The target is a GON domain-containing protein.

Target sequence: MNEQHLVAPCGDYCGGCAQYNGLAVMLAEHLRALADLYGFEFRARGAFDFAEFLKGLDWFIAHATCPGCRKGGGPSWCRVKGCCVEKGLLVCFDCDEFPCLKLEEVADPDTLDRYQRFRELGSPAWIDEQAYQAEQGYEIHLRKYIPLRSNHPDRGL

Starting minibinder sequence: QTAAEKLAEALIDFLRQNPTNAKQLSGLSEENFQEFKAELTDLMERFLKEAAQEPDADAEELTQRAQSLAHNTLKRFVHRLQ

All structures and binding effects described here are inferred by computation, and none has been measured.

## Position 69

Q: With the starting design as the template, what does Leu69→His do in the binder's fourth helix?

A: Predicted binding is reduced. Like leucine, histidine lies against target Leu101, Glu104 and Glu105, and it adds a hydrogen bond to Glu105. That bond probably does not make up for placing a polar ring beside a hydrophobic target residue. The template keeps Leu69.

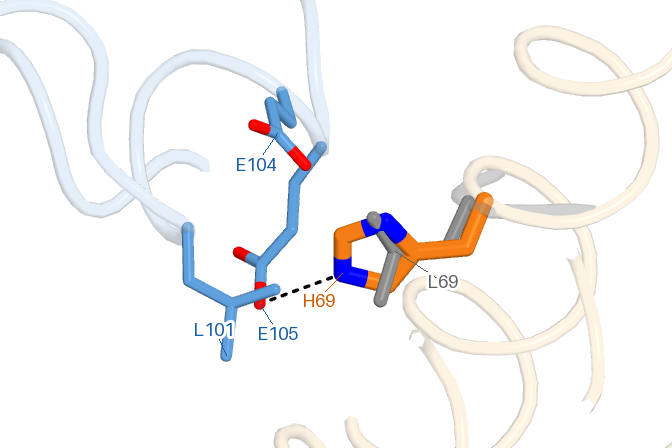
Leu69→His, with the old side chain in gray, the new one in orange, and target Leu101, Glu104 and Glu105 in blue. Throughout, dashed lines are the polar contacts of just the one model drawn; the text follows the consensus of the predictions, so the two can differ.

## Positions 24 and 79

Q: How does the binder fare with Gln24→Leu in helix 2 and His79→Tyr in helix 4?

A: The pair is predicted to be advantageous and becomes the template. Histidine touches only target Pro109, whereas tyrosine also reaches Asp110 and Arg143 and hydrogen-bonds to Asp113. Binder residue 24 has no lasting target contact in either form, so tyrosine's longer reach is the likelier cause, though the two mutations are not separated.

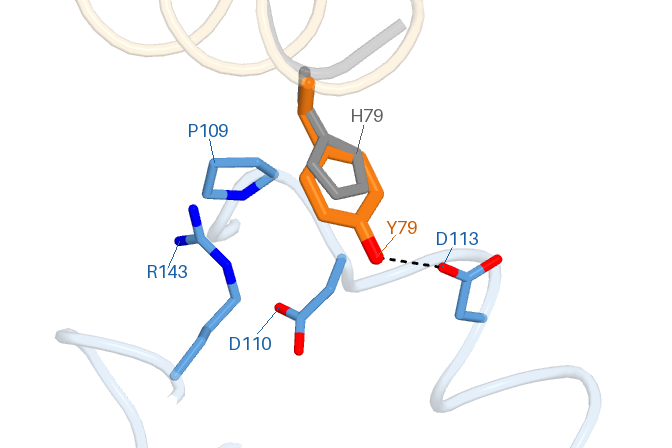
His79→Tyr beside target Pro109, Asp110, Asp113 and Arg143.

## Positions 58 and 79

Q: What follows from Asp58→Ser in a binder loop, together with Tyr79→Lys?

A: Predicted binding is improved, and both mutations are carried forward. Lysine stays against target Pro109, hydrogen-bonds to its backbone and forms salt bridges with Asp110 and Asp113. Pairing with these acids plausibly outweighs the nearby positive charge of target Arg143. Neither Asp58 nor Ser58 steadily engages the target, but an indirect contribution remains possible.

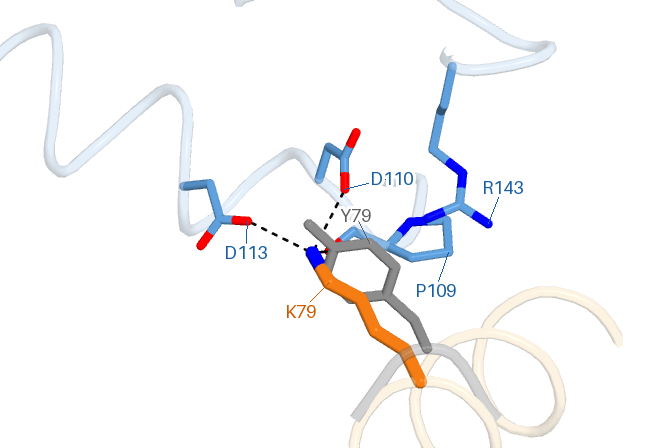
Tyr79→Lys among target Pro109, Asp110, Asp113 and Arg143.

## Positions 43 and 65

Q: What happens with Leu43→Arg in binder helix 3 and Arg65→Glu in helix 4?

A: This mutant is expected to reduce affinity greatly and is set aside. It cannot be placed reliably on the target, so its contacts are unknown. In the template, Leu43 grazes target Leu101, while Arg65 rests on target Trp77 and Arg79 and forms a salt bridge with Glu105. Reversing that charge could repel Glu105, although the new Arg43 may also do harm.

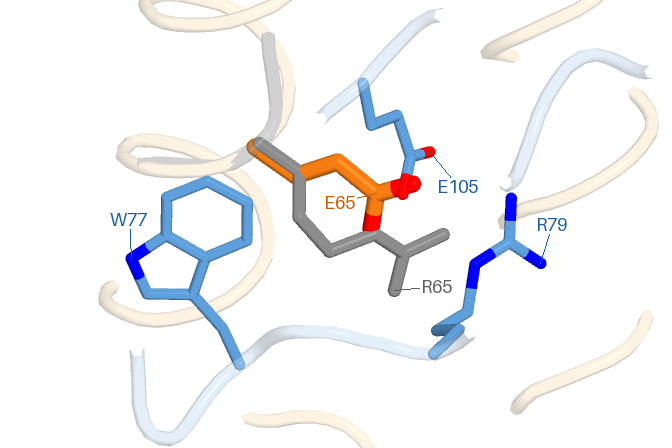
Arg65→Glu laid onto the template's pose, with target Trp77, Arg79 and Glu105.

## Position 43

Q: What is the effect of Leu43→Ala alone in the binder?

A: It is expected to enhance affinity, and Ala43 joins the template. Both side chains only brush target Leu101, but contacts shift elsewhere. Binder Arg46 gains a salt bridge with target Glu104, and binder Arg76 bonds to that residue's backbone. Binder Asn72 exchanges its hydrogen bonds to the backbone of target Glu104 and Ala107 for packing against Ala107. The smaller side chain may let the helices settle differently on the target.

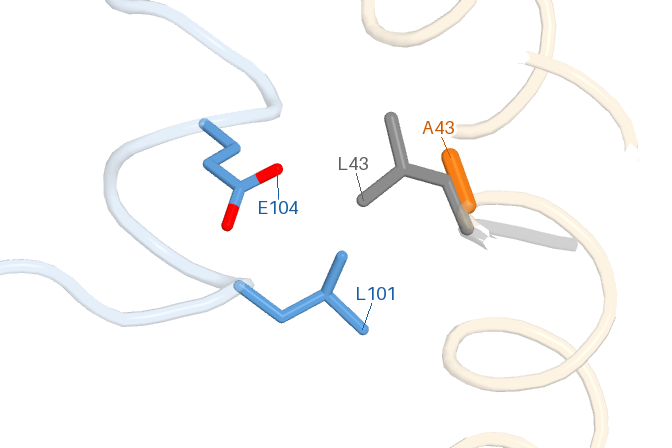
Leu43→Ala near target Leu101 and Glu104.

## Positions 46 and 72

Q: How do Arg46→Met in helix 3 and Asn72→Val in helix 4 affect the binder?

A: Predicted binding is sharply reduced, so the template stands. Methionine loses the salt bridge to target Glu104 and most of the contact with Leu101. Valine still meets target Ala107, but its side chain cannot hydrogen-bond to the Glu105 backbone. Binder Arg76 also loses its hold on target Glu104 and Ala107. Both mutations remove polar links, and either could account for much of the cost.

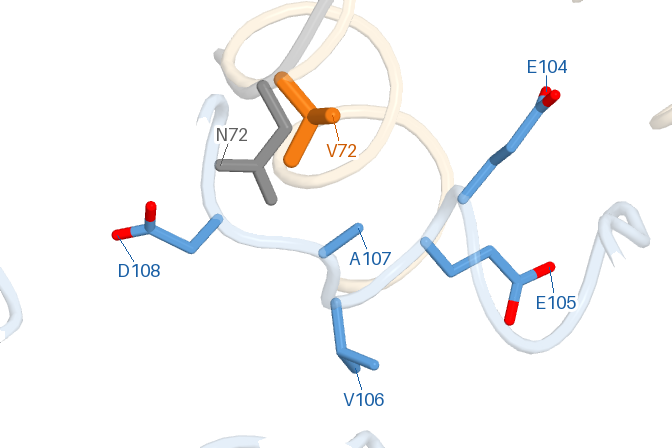
Asn72→Val along the target stretch from Glu104 to Asp108.

## Positions 54 and 76

Q: What about Glu54→Asp in a binder loop, combined with Arg76→Gln in helix 4?

A: The combination is predicted to be damaging and is not kept. Aspartate retains the negative charge but loses the salt bridge to target Arg79, presumably because it is shorter. Arg76 bonds to the target backbone at Glu104 and Ala107, whereas glutamine bonds at Asp108 and Pro109. The lost bridge, the shifted bonds or both may be responsible.

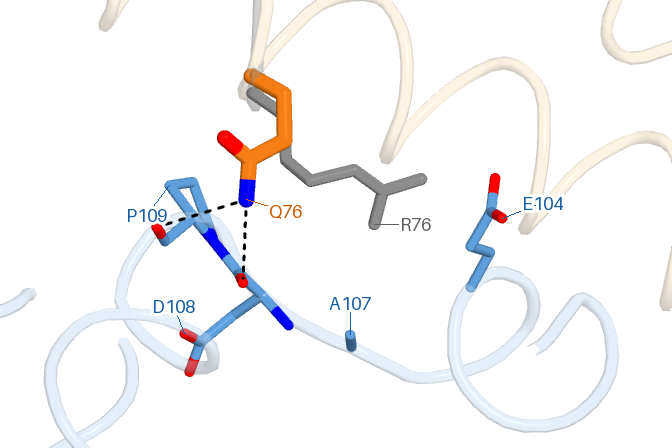
Arg76→Gln with target Glu104, Ala107, Asp108 and Pro109.

## Positions 72 and 79

Q: How does the binder respond to Asn72→His and Lys79→His?

A: Predicted binding is essentially unchanged, and the template is retained. His72 lies against target Val106 and Ala107 without asparagine's bond to the Glu105 backbone. His79 still touches target Pro109 but lacks lysine's salt bridges to Asp110 and Asp113. The contacts do not readily explain why these losses cost so little.

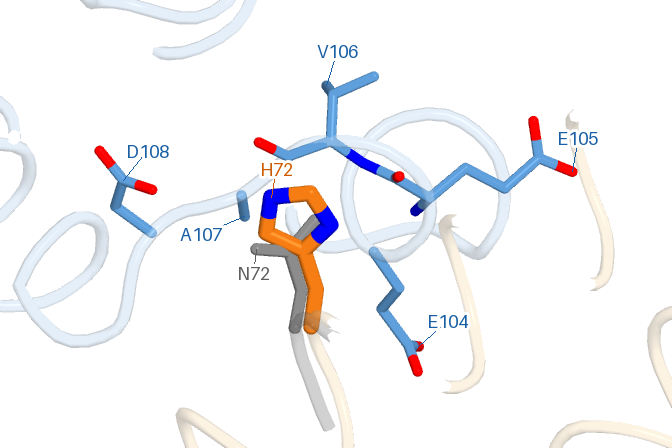
Asn72→His beside target residues Glu104 through Asp108.

## Positions 65 and 69

Q: What comes of pairing Arg65→Tyr with Leu69→Val, a turn apart on binder helix 4?

A: The pair is predicted to be severely damaging and is dropped. No dependable bound arrangement emerges. Tyrosine cannot reproduce arginine's salt bridge to target Glu105, and valine may be too short to fill leucine's place against Leu101, Glu104 and Glu105. Both explanations are inferred from the template's contacts.

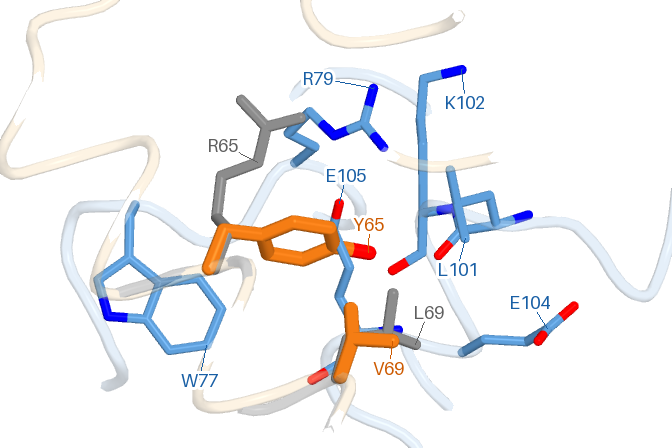
Arg65→Tyr and Leu69→Val superimposed on the template's pose, with target Trp77, Arg79, Leu101, Lys102, Glu104 and Glu105.

## Position 72

Q: What does Asn72→Lys do to the binder on its own?

A: It is expected to reduce affinity, so Asn72 stays. Lysine contacts target Val106 and Ala107 but gives up the hydrogen bond to the Glu105 backbone, and binder Lys79 loses its salt bridge to target Asp110. Even on this acidic surface, an added positive charge seems to need a suitably placed partner.

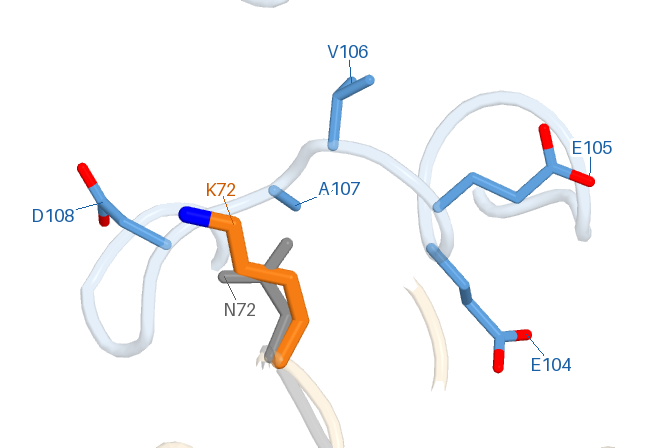
Asn72→Lys against the target segment from Glu104 to Asp108.

## Positions 64 and 79

Q: Where do Gln64→Met and Lys79→Tyr, both in helix 4, leave the binder?

A: They are predicted to be tolerated, with no clear gain, and the template stays. Methionine rests on target Trp77 as glutamine does. Tyrosine replaces lysine's salt bridges with packing against target Asp110 and Arg143 and a hydrogen bond to Asp113, while keeping Pro109. Lysine's apparent earlier edge over tyrosine may therefore depend on the accompanying mutations.

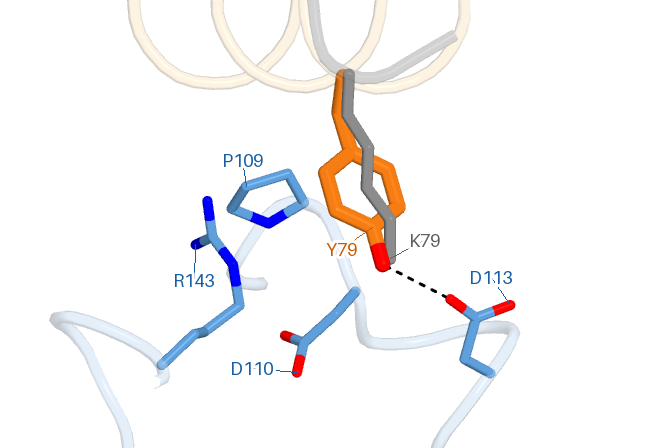
Lys79→Tyr with target Pro109, Asp110, Asp113 and Arg143.

## Positions 76 and 79

Q: What is the result of Arg76→Glu with Lys79→Phe in the binder?

A: Predicted binding is greatly reduced, and neither mutation is adopted. Glu76 touches target Pro109 but lacks arginine's bonds to the Glu104 and Ala107 backbone. Phe79 sits against target Pro109 and Arg143, with no salt bridges to the aspartates. Farther along the helix, binder Glu61 parts from target Trp77. Removing two positive charges and adding a negative one probably suits this acidic region poorly.

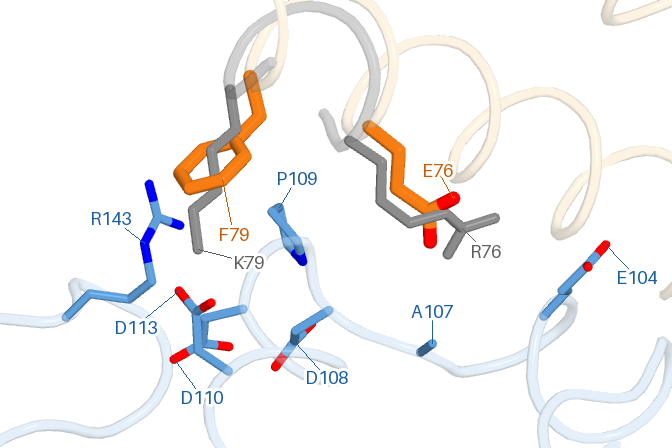
Lys79→Phe and Arg76→Glu with target Glu104, Ala107, Asp108, Pro109, Asp110, Asp113 and Arg143.

## Position 47

Q: How does Phe47→Ser in binder helix 3 compare with the template?

A: It leaves predicted binding about the same and is not carried forward. Phenylalanine only skims target Leu101 and Glu105, and serine keeps a faint contact with Leu101. The aromatic ring appears to add little at the interface.

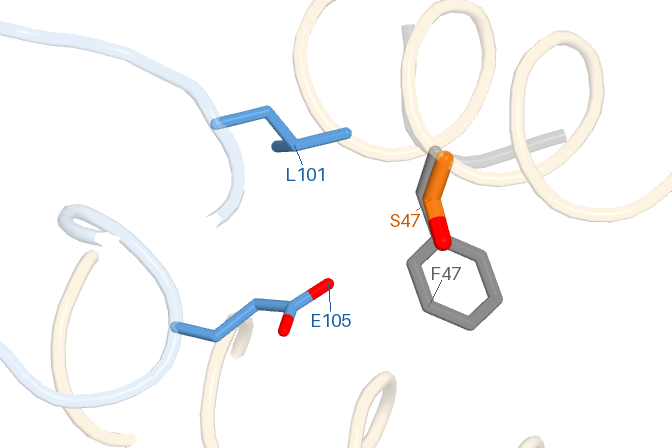
Phe47→Ser near target Leu101 and Glu105.

## Positions 69 and 76

Q: What happens when the binder carries both Leu69→His and Arg76→His?

A: Affinity is expected to fall steeply, so the template is kept. His69 remains against target Glu104 and Glu105 but loses Leu101. His76 keeps a bond to the backbone of target Ala107, yet leaves Glu104 for Asp108 and Pro109. Leu69→His alone is unfavorable in the starting design, and the larger drop here suggests an added cost at position 76, although the templates differ.

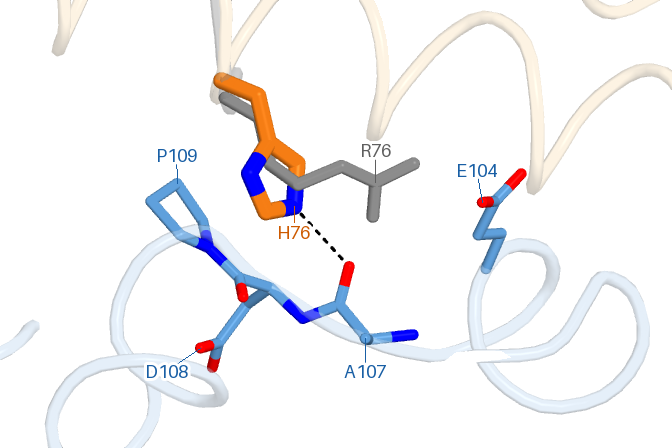
Arg76→His beside target Glu104, Ala107, Asp108 and Pro109.

## Positions 54 and 65

Q: What effect do the binder mutations Glu54→Gln and Arg65→Met have?

A: They are predicted to be highly damaging and are left out. Gln54 still touches target Arg79, but without a salt bridge. Met65 preserves the packing against target Trp77 and Arg79 while losing the contact and salt bridge with Glu105. Since much of the packing survives, the missing charge pairs are the likely cause, in unknown proportions.

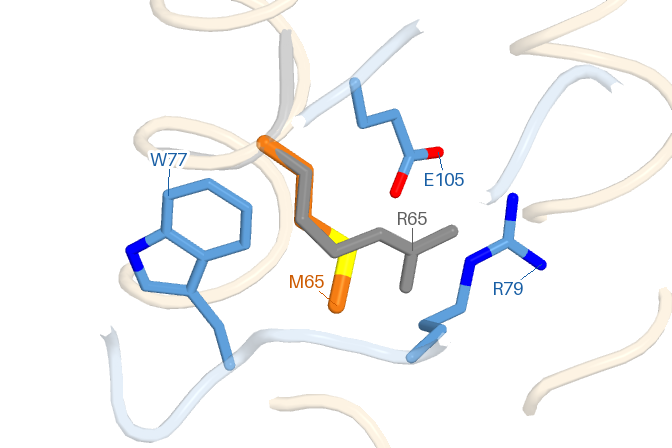
Arg65→Met with target Trp77, Arg79 and Glu105.

## Positions 46 and 79

Q: How does a binder with Arg46→Gly and Lys79→Arg fare?

A: Its predicted binding is reduced, and the template is unchanged. The binder's new Arg79 keeps the salt bridges to target Asp110 and Asp113, though not the hydrogen bond to the Pro109 backbone. Gly46 loses the bridge to target Glu104 and scarcely reaches Leu101. Glycine also tends to destabilize helices, making it the likelier cause, but it is not tested alone.

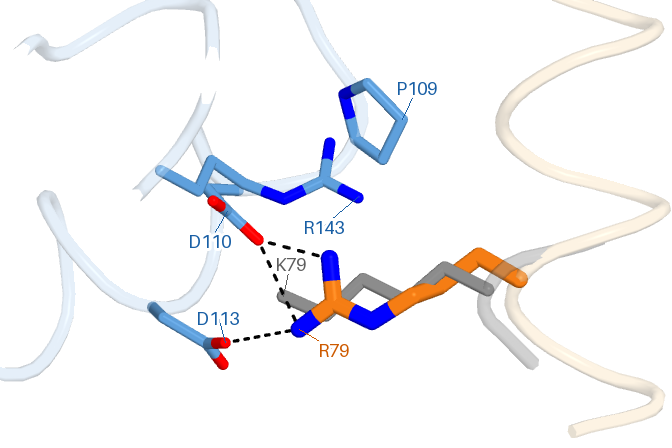
Lys79→Arg among target Pro109, Asp110, Asp113 and Arg143.

## Positions 47 and 72

Q: What do Phe47→Lys and Asn72→Ser do to the binder together?

A: They are expected to reduce affinity substantially and are not retained. The mutant's position on the target is too uncertain to assign contacts. Serine may be too short to replace Asn72 at target Glu105 and Ala107, and lysine may be awkward in phenylalanine's place near Leu101. Tolerance of serine at binder position 47 need not extend to a charged residue.

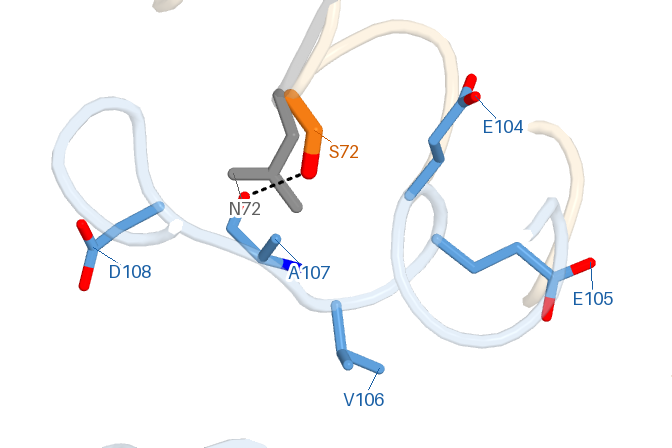
Asn72→Ser laid onto the template's pose, beside target Glu104 through Asp108.

## The resulting design

The best design overall is the template established by Leu43→Ala. It differs from the start by Gln24→Leu, Leu43→Ala, Asp58→Ser and His79→Lys. Its predicted binding is greatly improved over the start, and its interface is modelled with confidence.

Final sequence: QTAAEKLAEALIDFLRQNPTNAKLLSGLSEENFQEFKAELTDAMERFLKEAAQEPDASAEELTQRAQSLAHNTLKRFVKRLQ

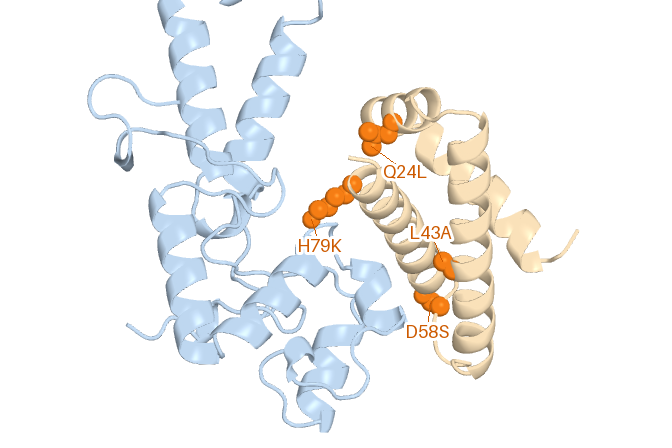
The whole final complex, with the target in pale blue, the binder in pale orange and the side chains that differ from the start as orange spheres.

## What this target wants

The predictions favor a binder whose third and fourth helices present well-placed charges around a small hydrophobic contact. Binder Arg46 and Arg65 pair with target Glu104 and Glu105, respectively, while binder Glu50 and the loop residue Glu54 pair with target Arg79. Binder Leu69 covers target Leu101, and binder Glu61, Gln64, Arg65 and Ser68 lie against target Trp77.

Farther along helix 4, the favored side chains are hydrogen-bond donors that reach the target backbone, as Asn72 and Arg76 do. Binder position 79 suits lysine, which meets target Pro109, Asp110 and Asp113, although mutants carrying tyrosine or histidine there with a second mutation do about as well. At the edge of the interface, alanine is preferred to leucine at binder position 43, and position 47 accepts serine.

The predictions argue against histidine at binder position 69 and lysine at 72. They also disfavor mutants that remove or reverse the positive charge at 46, 65 or 76, or that shorten or neutralize Glu54, though this evidence comes from paired mutations whose individual costs are unresolved.